# Engineering a nanobody against a RelE/ParE family toxin

The target is a bacterial toxin of the RelE/ParE family, or possibly one domain of it. Such proteins belong to type II toxin-antitoxin systems, in which a partner protein holds the toxin in check.

Target sequence: MPSSFRMSAKAVEDLKLIGLFMLQRWGRDQRNTYLHKLDESFHLLSEQPFSGAVCDDIRRGYRVYHVGRHLIFYRLVASRVEIIRILHERMNVEGQMGDSKGR

The binder is a nanobody (VHH) of 123 residues, with this starting sequence: QVQLQESGGGLVQAGGSLRLSCAASERISDNYRIGWFRQAPGREREFLAQILWVIGLPYYAESVKDRTTISRDNAKNTVYLEMNNLNADDTGIYFCAAGYGSSRPSAEDYDYWGQGTQVTVSS

Co-folded model of the target and the binder:
Amino acid sequence: MPSSFRMSAKAVEDLKLIGLFMLQRWGRDQRNTYLHKLDESFHLLSEQPFSGAVCDDIRRGYRVYHVGRHLIFYRLVASRVEIIRILHERMNVEGQMGDSKGR
Amino acid sequence: QVQLQESGGGLVQAGGSLRLSCAASERISDNYRIGWFRQAPGREREFLAQILWVIGLPYYAESVKDRTTISRDNAKNTVYLEMNNLNADDTGIYFCAAGYGSSRPSAEDYDYWGQGTQVTVSS
Repeated sequence: MPSSFRMSAKAVEDLKLIGLFMLQRWGRDQRNTYLHKLDESFHLLSEQPFSGAVCDDIRRGYRVYHVGRHLIFYRLVASRVEIIRILHERMNVEGQMGDSKGR
Repeated sequence: QVQLQESGGGLVQAGGSLRLSCAASERISDNYRIGWFRQAPGREREFLAQILWVIGLPYYAESVKDRTTISRDNAKNTVYLEMNNLNADDTGIYFCAAGYGSSRPSAEDYDYWGQGTQVTVSS
């Protein structure tokens, strides 16, 4: 069975903005290096989905995996990893998730 | 349904370079990856490179990364593969493929395939 993952539309947008930010600040080589680190983490999570910590205080059923300066929020849906958001570690995570107090 | 058309194949001298194009029939989705594979006679299809369309993130097979470049032209809806320092082992049919893929691609991760373009490296 293929060990794959899906990305939400918001996660795709998060990745796009991270890439643009990295390009502007540090140039193409640093951008590509960092984005590969994120992409490899997506694959790691697809193969080892329990690697991230449970974060029910933010959203029930979500897990979080820390890579570089970012937090990858994901969940398991029907045994498939879904990457929900990729947020900078210093962001207001509750505000970025958009609704509930951490549960 | 996306259709892919490879071009740029042909006869190349050893030590030379190739530049292949893969034109898509419609706008490539942001989530898509476009990959290049090749197949030598009697061998399985071999992954060479892929690019994540939305951010132009390239990924290369270790065996060719030192002499290969994948790039995209968003306006032309086209992906390019450039490979230098060719030798006889580079002879084969080169395919482009599109799909959601993965960051460690195999042929099963791609939904749409071009017909292929022959590259022949002469000594």

Numbering runs sequentially along each chain and follows no antibody scheme. All structures and outcomes here come from computation rather than experiment.

The site is mainly helical. In the nanobody's CDR2 loop, Val54 and Ile55 lie against a patch formed by target Val12, Leu15, Lys16 and Leu35, while binder Leu57, Pro58 and Tyr59 gather around target His36. Arg33 of CDR1 forms a salt bridge with target Asp39, and Ser103 of CDR3 meets target His43. Each design makes one substitution in the baseline, meaning the best binder so far, and is compared with it.

## The CDR3 edge

The first design changes Ser102 to Tyr in CDR3, and engagement with the target likely fades. The serine only grazes target His43, and the tyrosine variant cannot be placed with confidence, so the contacts offer no explanation. The starting sequence remains the baseline.

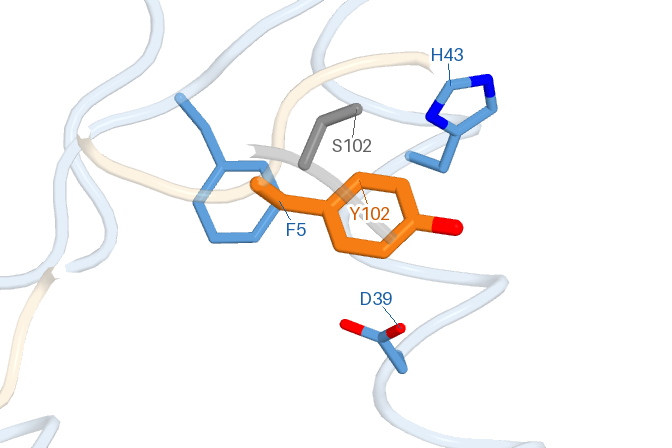
Ser102 to Tyr near target Phe5, Asp39 and His43, with the old side chain gray, the new one orange and target residues blue. These views use one predicted model apiece and draw its polar contacts as dashes; the text counts only contacts that most of the models share.

For the Tyr100 to Glu variant, also in CDR3, predicted affinity rises sharply. The tyrosine has no stable partner, whereas the glutamate forms a salt bridge with target Arg6. Binder Ser102 also settles against target Ser4 and Phe5, while Ser103 releases target His43. The gain could reflect the new charge, the removal of the ring or the shifted loop contacts. This design becomes the baseline.

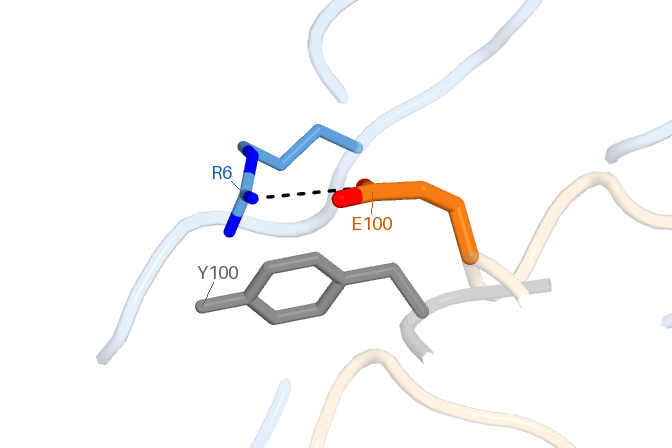
Tyr100 to Glu, with target Arg6.

## CDR2 and the target helices

Changing Val54 to Ala is expected to boost affinity. Valine rests against target Val12 and Lys16, which alanine scarcely reaches, and binder Arg33 gains a hydrogen bond to target His43. A smaller side chain may let the surrounding interface seat more comfortably. Ala54 is carried forward.

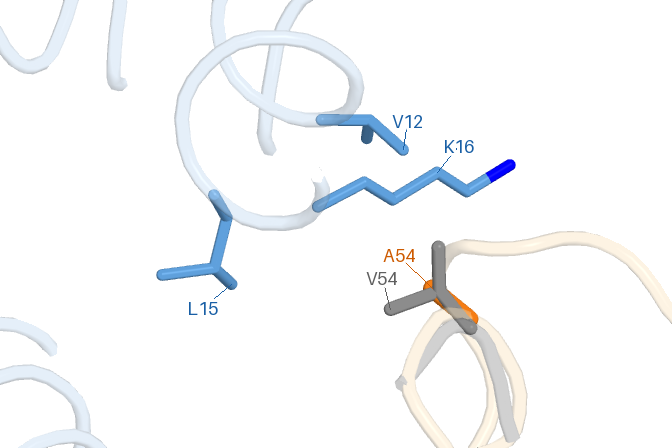
Val54 to Ala beside target Val12, Leu15 and Lys16.

The Ile55 to Val variant's engagement likely intensifies. Valine keeps the same contacts with target Leu15, Lys16 and Leu35 and the backbone hydrogen bond to target Arg31, while binder Asn31 gains contact with target Met7. Trimming one carbon preserves a branched, nonpolar side chain and perhaps eases the fit. Val55 joins the baseline.

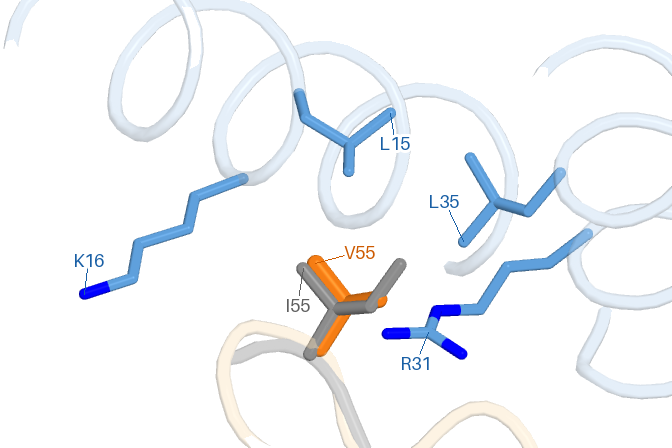
Ile55 to Val among target Leu15, Lys16, Arg31 and Leu35.

For Ala54 to Asn, modelled affinity falls. Asparagine makes firmer contact with target Val12 than alanine does, but it brings extra bulk and a polar amide to a nonpolar neighbour. Either could account for the loss, and alanine stays.

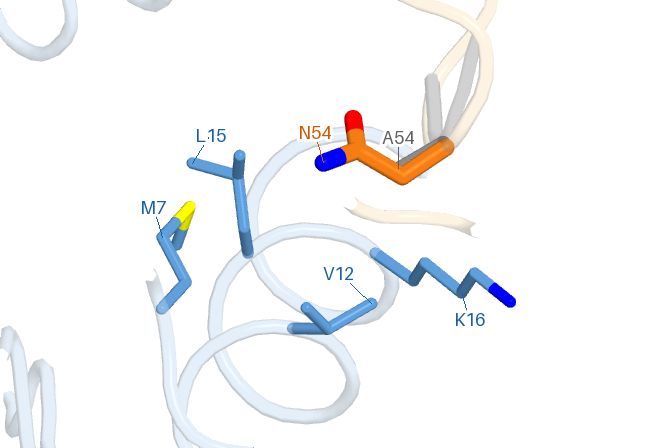
Ala54 to Asn, with target Met7, Val12, Leu15 and Lys16.

Incorporating Leu57 to Asp is predicted to reduce affinity greatly. Leucine lies across target Asn32, Leu35 and His36, whereas the aspartate variant has no reliable pose. A short, charged side chain is probably a poor replacement in this nonpolar packing, since a carboxylate is costly to remove from water. Leucine is retained.

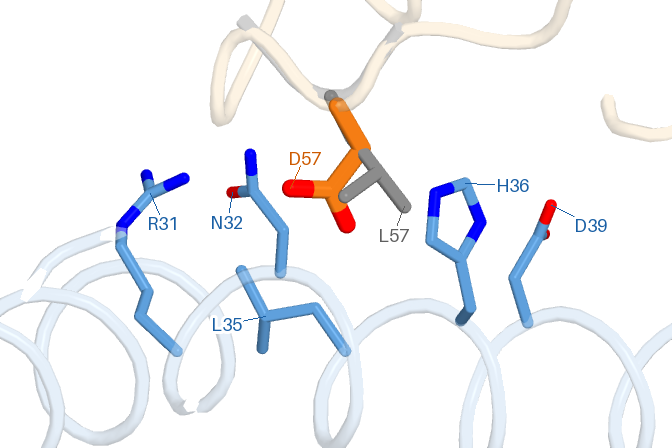
Leu57 to Asp, laid onto the earlier design's pose, near target Asn32, Leu35 and His36.

With Ala54 to Tyr, engagement likely fades markedly. The ring touches target Val12, Leu15 and Lys16, making far more contact than alanine. That contact may amount to crowding, in keeping with the benefit of shrinking valine here. The baseline is unchanged.

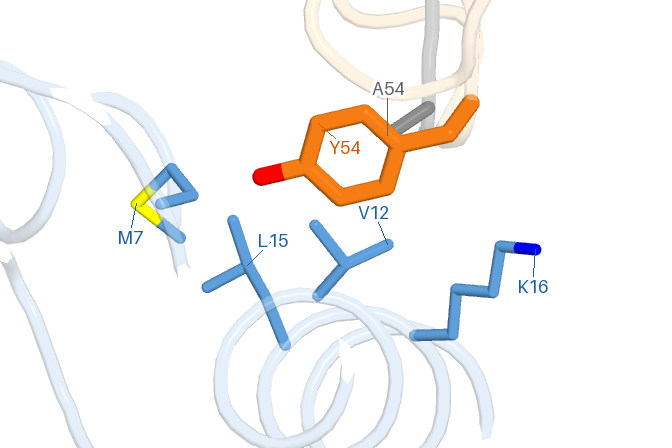
Ala54 to Tyr beside target Met7, Val12, Leu15 and Lys16.

For Pro58 to Ile, computed affinity drops steeply. Proline's backbone hydrogen bond to target His36 disappears, and isoleucine only brushes that residue. Binder Leu57 trades target Asn32 for Asp39, and binder Tyr59 gains a hydrogen bond to target His36, without making up the loss. Proline, which stays, may hold the backbone in a shape suited to this helix.

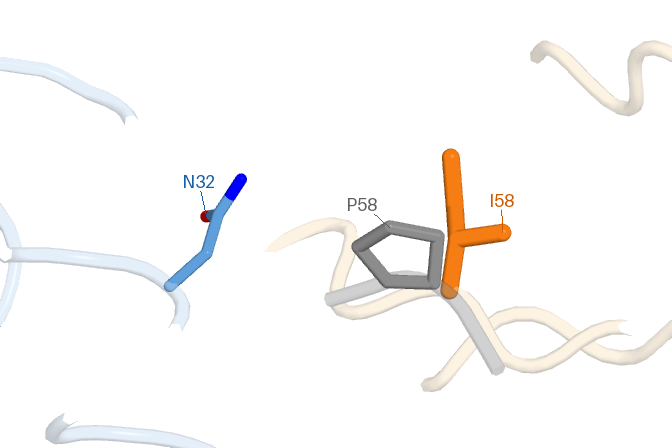
Pro58 to Ile, with target Asn32.

## The CDR1 and CDR3 contacts

Introducing Ser102 to Tyr into the present baseline is expected to reduce affinity severely. Serine now sits against target Ser4 and Phe5, while tyrosine reaches target Phe5 and Met7. Binder Asn31 loses its contacts with target Arg6 and Met7, including a hydrogen bond to the Met7 backbone. The ring appears to displace CDR1 from the target strand, and serine is kept.

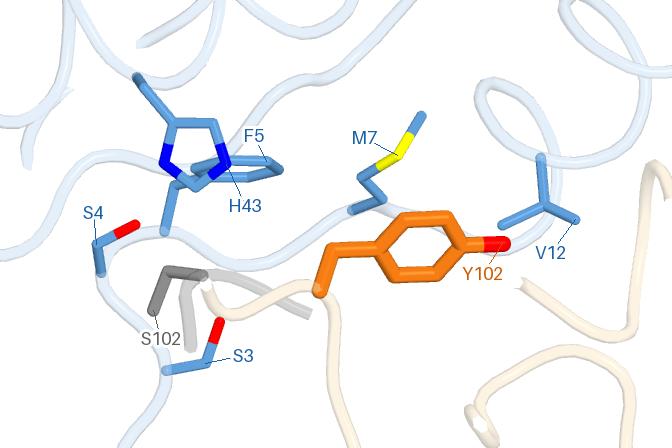
Ser102 to Tyr, with target residues including Ser4, Phe5 and Met7.

The Asn31 to Pro variant, altered in CDR1, likely engages the target less well. Proline has no side-chain amide or backbone NH, and it keeps none of asparagine's contacts with target Arg6 and Met7. Binder Glu100 also loses its salt bridge, which in this baseline is with target Arg80. A weaker hold on the strand is a plausible cause, and Asn31 remains.

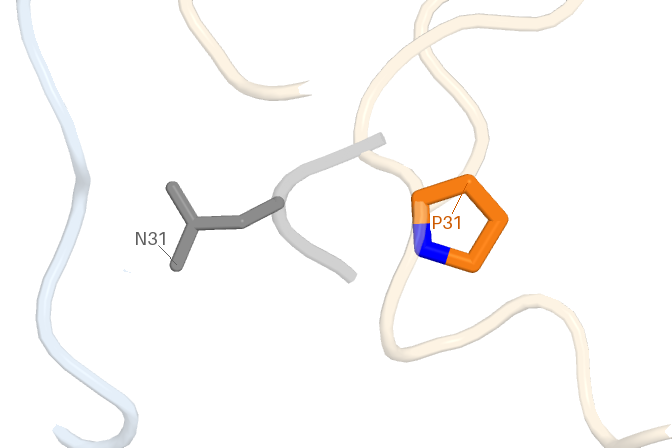
Asn31 to Pro, with the old binder laid onto the new pose and no target residue close enough to draw.

For Arg104 to Asn in CDR3, predicted affinity stays about level. Arginine leans on target His43 and pairs with target Glu47, while asparagine finds no lasting partner. Binder Ser102 also leaves target Ser4 and Phe5. These contacts seem to add little net stability, and the baseline keeps arginine.

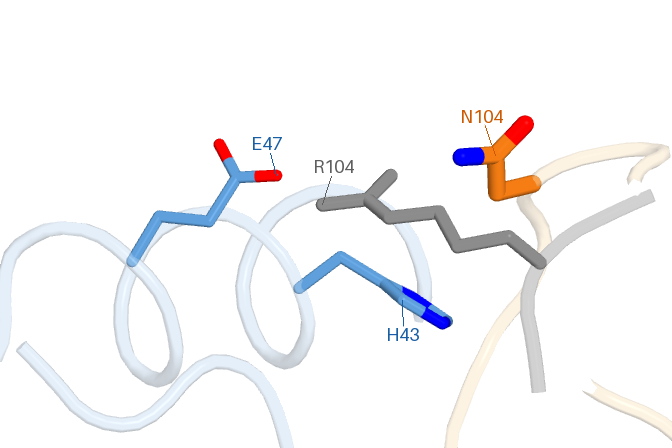
Arg104 to Asn, with target His43 and Glu47.

## The helical face and its periphery

Changing Val55 to Lys is predicted to cut affinity sharply. Valine nestles among target Leu15, Lys16 and Leu35, but the lysine variant yields no dependable complex. A long, positive side chain probably suits neither the leucines nor the like-charged target lysine. Valine stays.

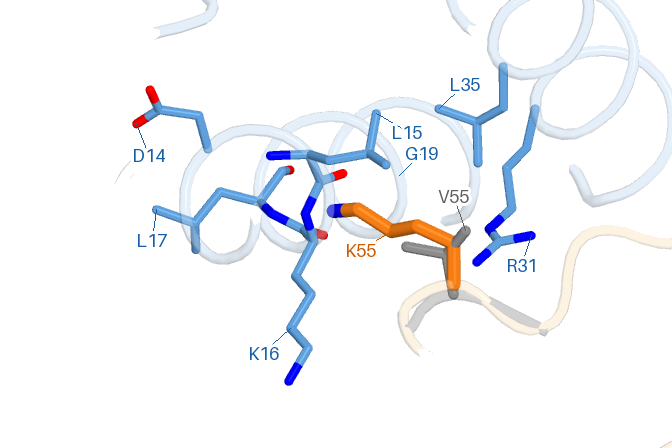
Val55 to Lys, laid onto the earlier design's pose, near target Leu15, Lys16, Arg31 and Leu35.

The Tyr59 to Thr variant's engagement likely remains steady. Threonine gives up most of the ring's contact with target His36, which suggests that this contact contributes little. With no clear gain, tyrosine is retained.

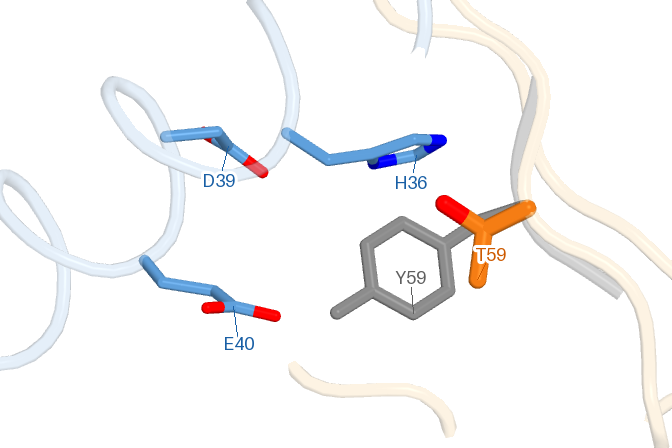
Tyr59 to Thr beside target His36, Asp39 and Glu40.

For Ala54 to Trp, modelled affinity falls far below the baseline. Where alanine just skims the surface, the indole presses against target Met7, Val12 and Leu15. These nonpolar partners should suit tryptophan chemically, so size is the likelier problem. The substitution is discarded.

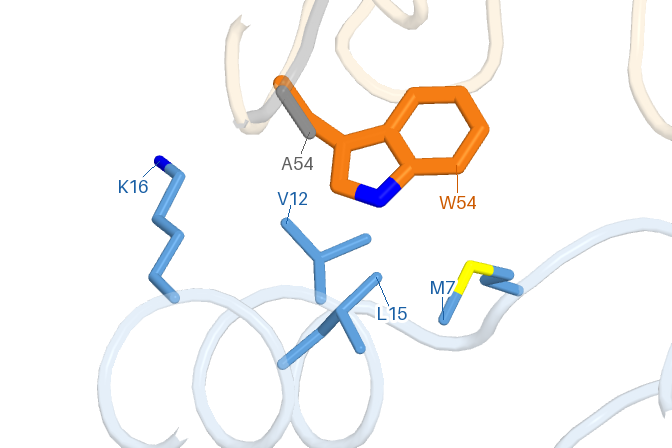
Ala54 to Trp among target Met7, Val12, Leu15 and Lys16.

Incorporating Val55 to Arg is expected to weaken binding greatly. No trustworthy pose replaces valine's fit against target Leu15, Lys16 and Leu35. As with lysine, length and positive charge are probably unwelcome on this patch, and the baseline stands.

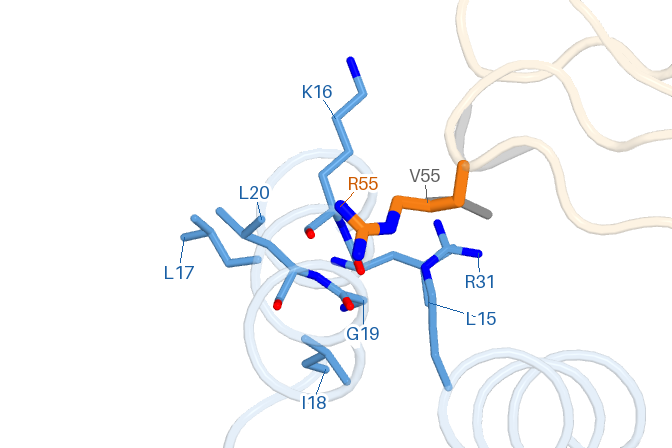
Val55 to Arg, laid onto the earlier design's pose, near target Leu15, Lys16 and Arg31.

With Val55 to Gly, engagement likely fades drastically. The pose is again uncertain, but excess bulk and charge cannot be responsible. Glycine removes the side chain that meets the target leucines and makes the backbone more flexible. The position therefore appears to need some nonpolar volume, and valine is kept.

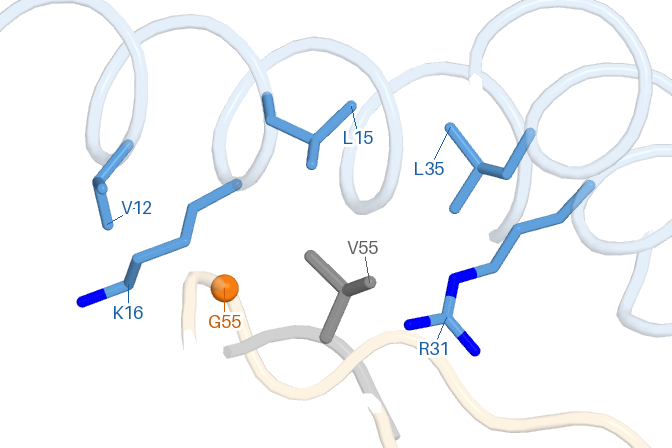
Val55 to Gly, with target Val12, Leu15, Lys16, Arg31 and Leu35.

For Glu100 to Gly in CDR3, computed affinity stays roughly level. The salt bridge with target Arg80 vanishes, and glycine makes no persistent contact in its place. The earlier gain at this position may thus owe more to removing tyrosine than to adding a charge. Glu100 remains in the baseline.

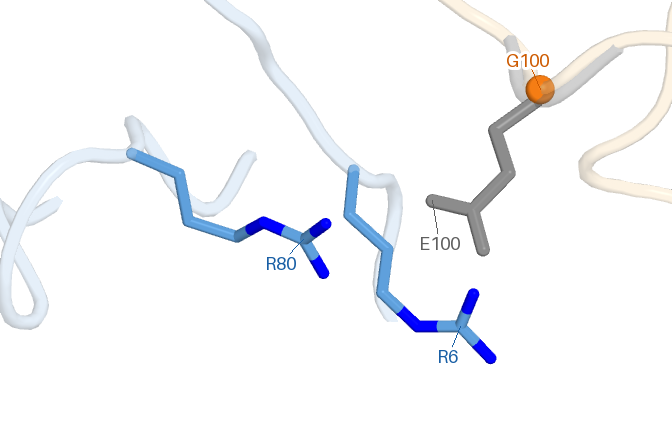
Glu100 to Gly, with target Arg6 and Arg80.

Changing Tyr59 to Phe is not expected to alter affinity appreciably. The ring still meets target His36 and now also touches target Asp39. The hydroxyl seems dispensable, consistent with the tolerance of threonine here, and the baseline is unchanged.

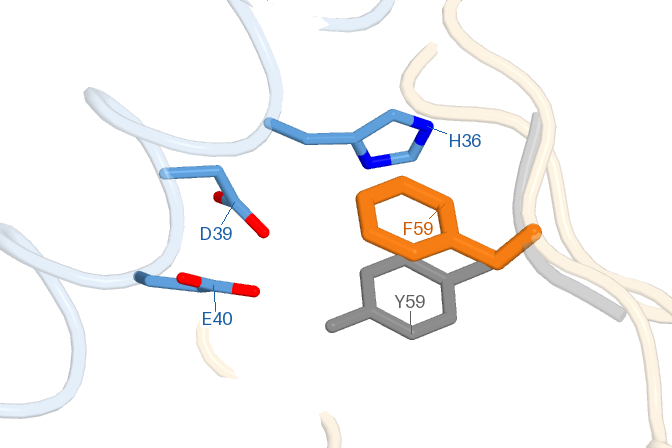
Tyr59 to Phe beside target His36, Asp39 and Glu40.

The Leu57 to Tyr variant's engagement likely weakens a great deal. Tyrosine keeps leucine's partners, adds target Asp39 and forms a hydrogen bond to target His36, while binder Pro58 gains contact with target Asn32. In CDR1, however, Asp30 loses its packing against target Val12, as does Asn31 against target Arg6 and Met7. The larger ring may tilt the nanobody, gaining local contact at the expense of CDR1. Leucine stays.

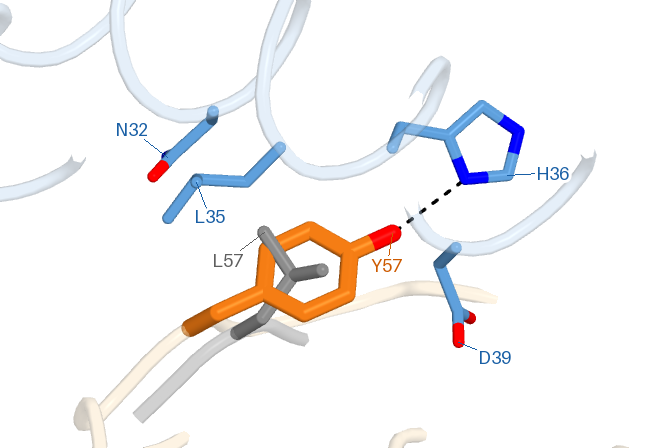
Leu57 to Tyr among target Asn32, Leu35, His36 and Asp39.

## The whole interface

The best design combines Tyr100 to Glu, Val54 to Ala and Ile55 to Val. Its interface is modelled with confidence, and it is predicted to bind far better than the starting nanobody.

Final sequence: QVQLQESGGGLVQAGGSLRLSCAASERISDNYRIGWFRQAPGREREFLAQILWAVGLPYYAESVKDRTTISRDNAKNTVYLEMNNLNADDTGIYFCAAGEGSSRPSAEDYDYWGQGTQVTVSS

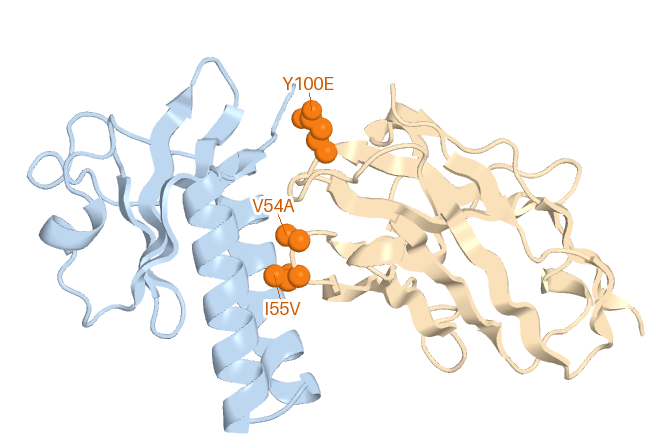
The final complex, with the target pale blue, the binder pale orange and side chains that differ from the start shown as orange spheres.

The predictions favor a closely sized CDR2 against the target helices. Binder position 54 does best with a small alanine, position 55 with a compact, nonpolar valine, and position 57 with leucine across target Asn32, Leu35 and His36. Proline is favored at 58, where the backbone hydrogen bonds to target His36. In CDR1, Asn31 appears worth preserving against target Arg6 and Met7, since every design that loses those contacts fares worse. Binder Asp30 and Arg33 form salt bridges with target Lys16 and Asp39, respectively, although no substitution tests their value.

Binder position 59 tolerates both replacements tried, and the salt bridges from binder Glu100 and Arg104 each appear dispensable. The predictions disfavor tyrosine at binder positions 100 and 102, added bulk at 54, positive charge or glycine at 55, and aspartate or tyrosine at 57. On this surface they favor side chains that let CDR1 and CDR2 sit on the target together over larger ones that merely add local contact.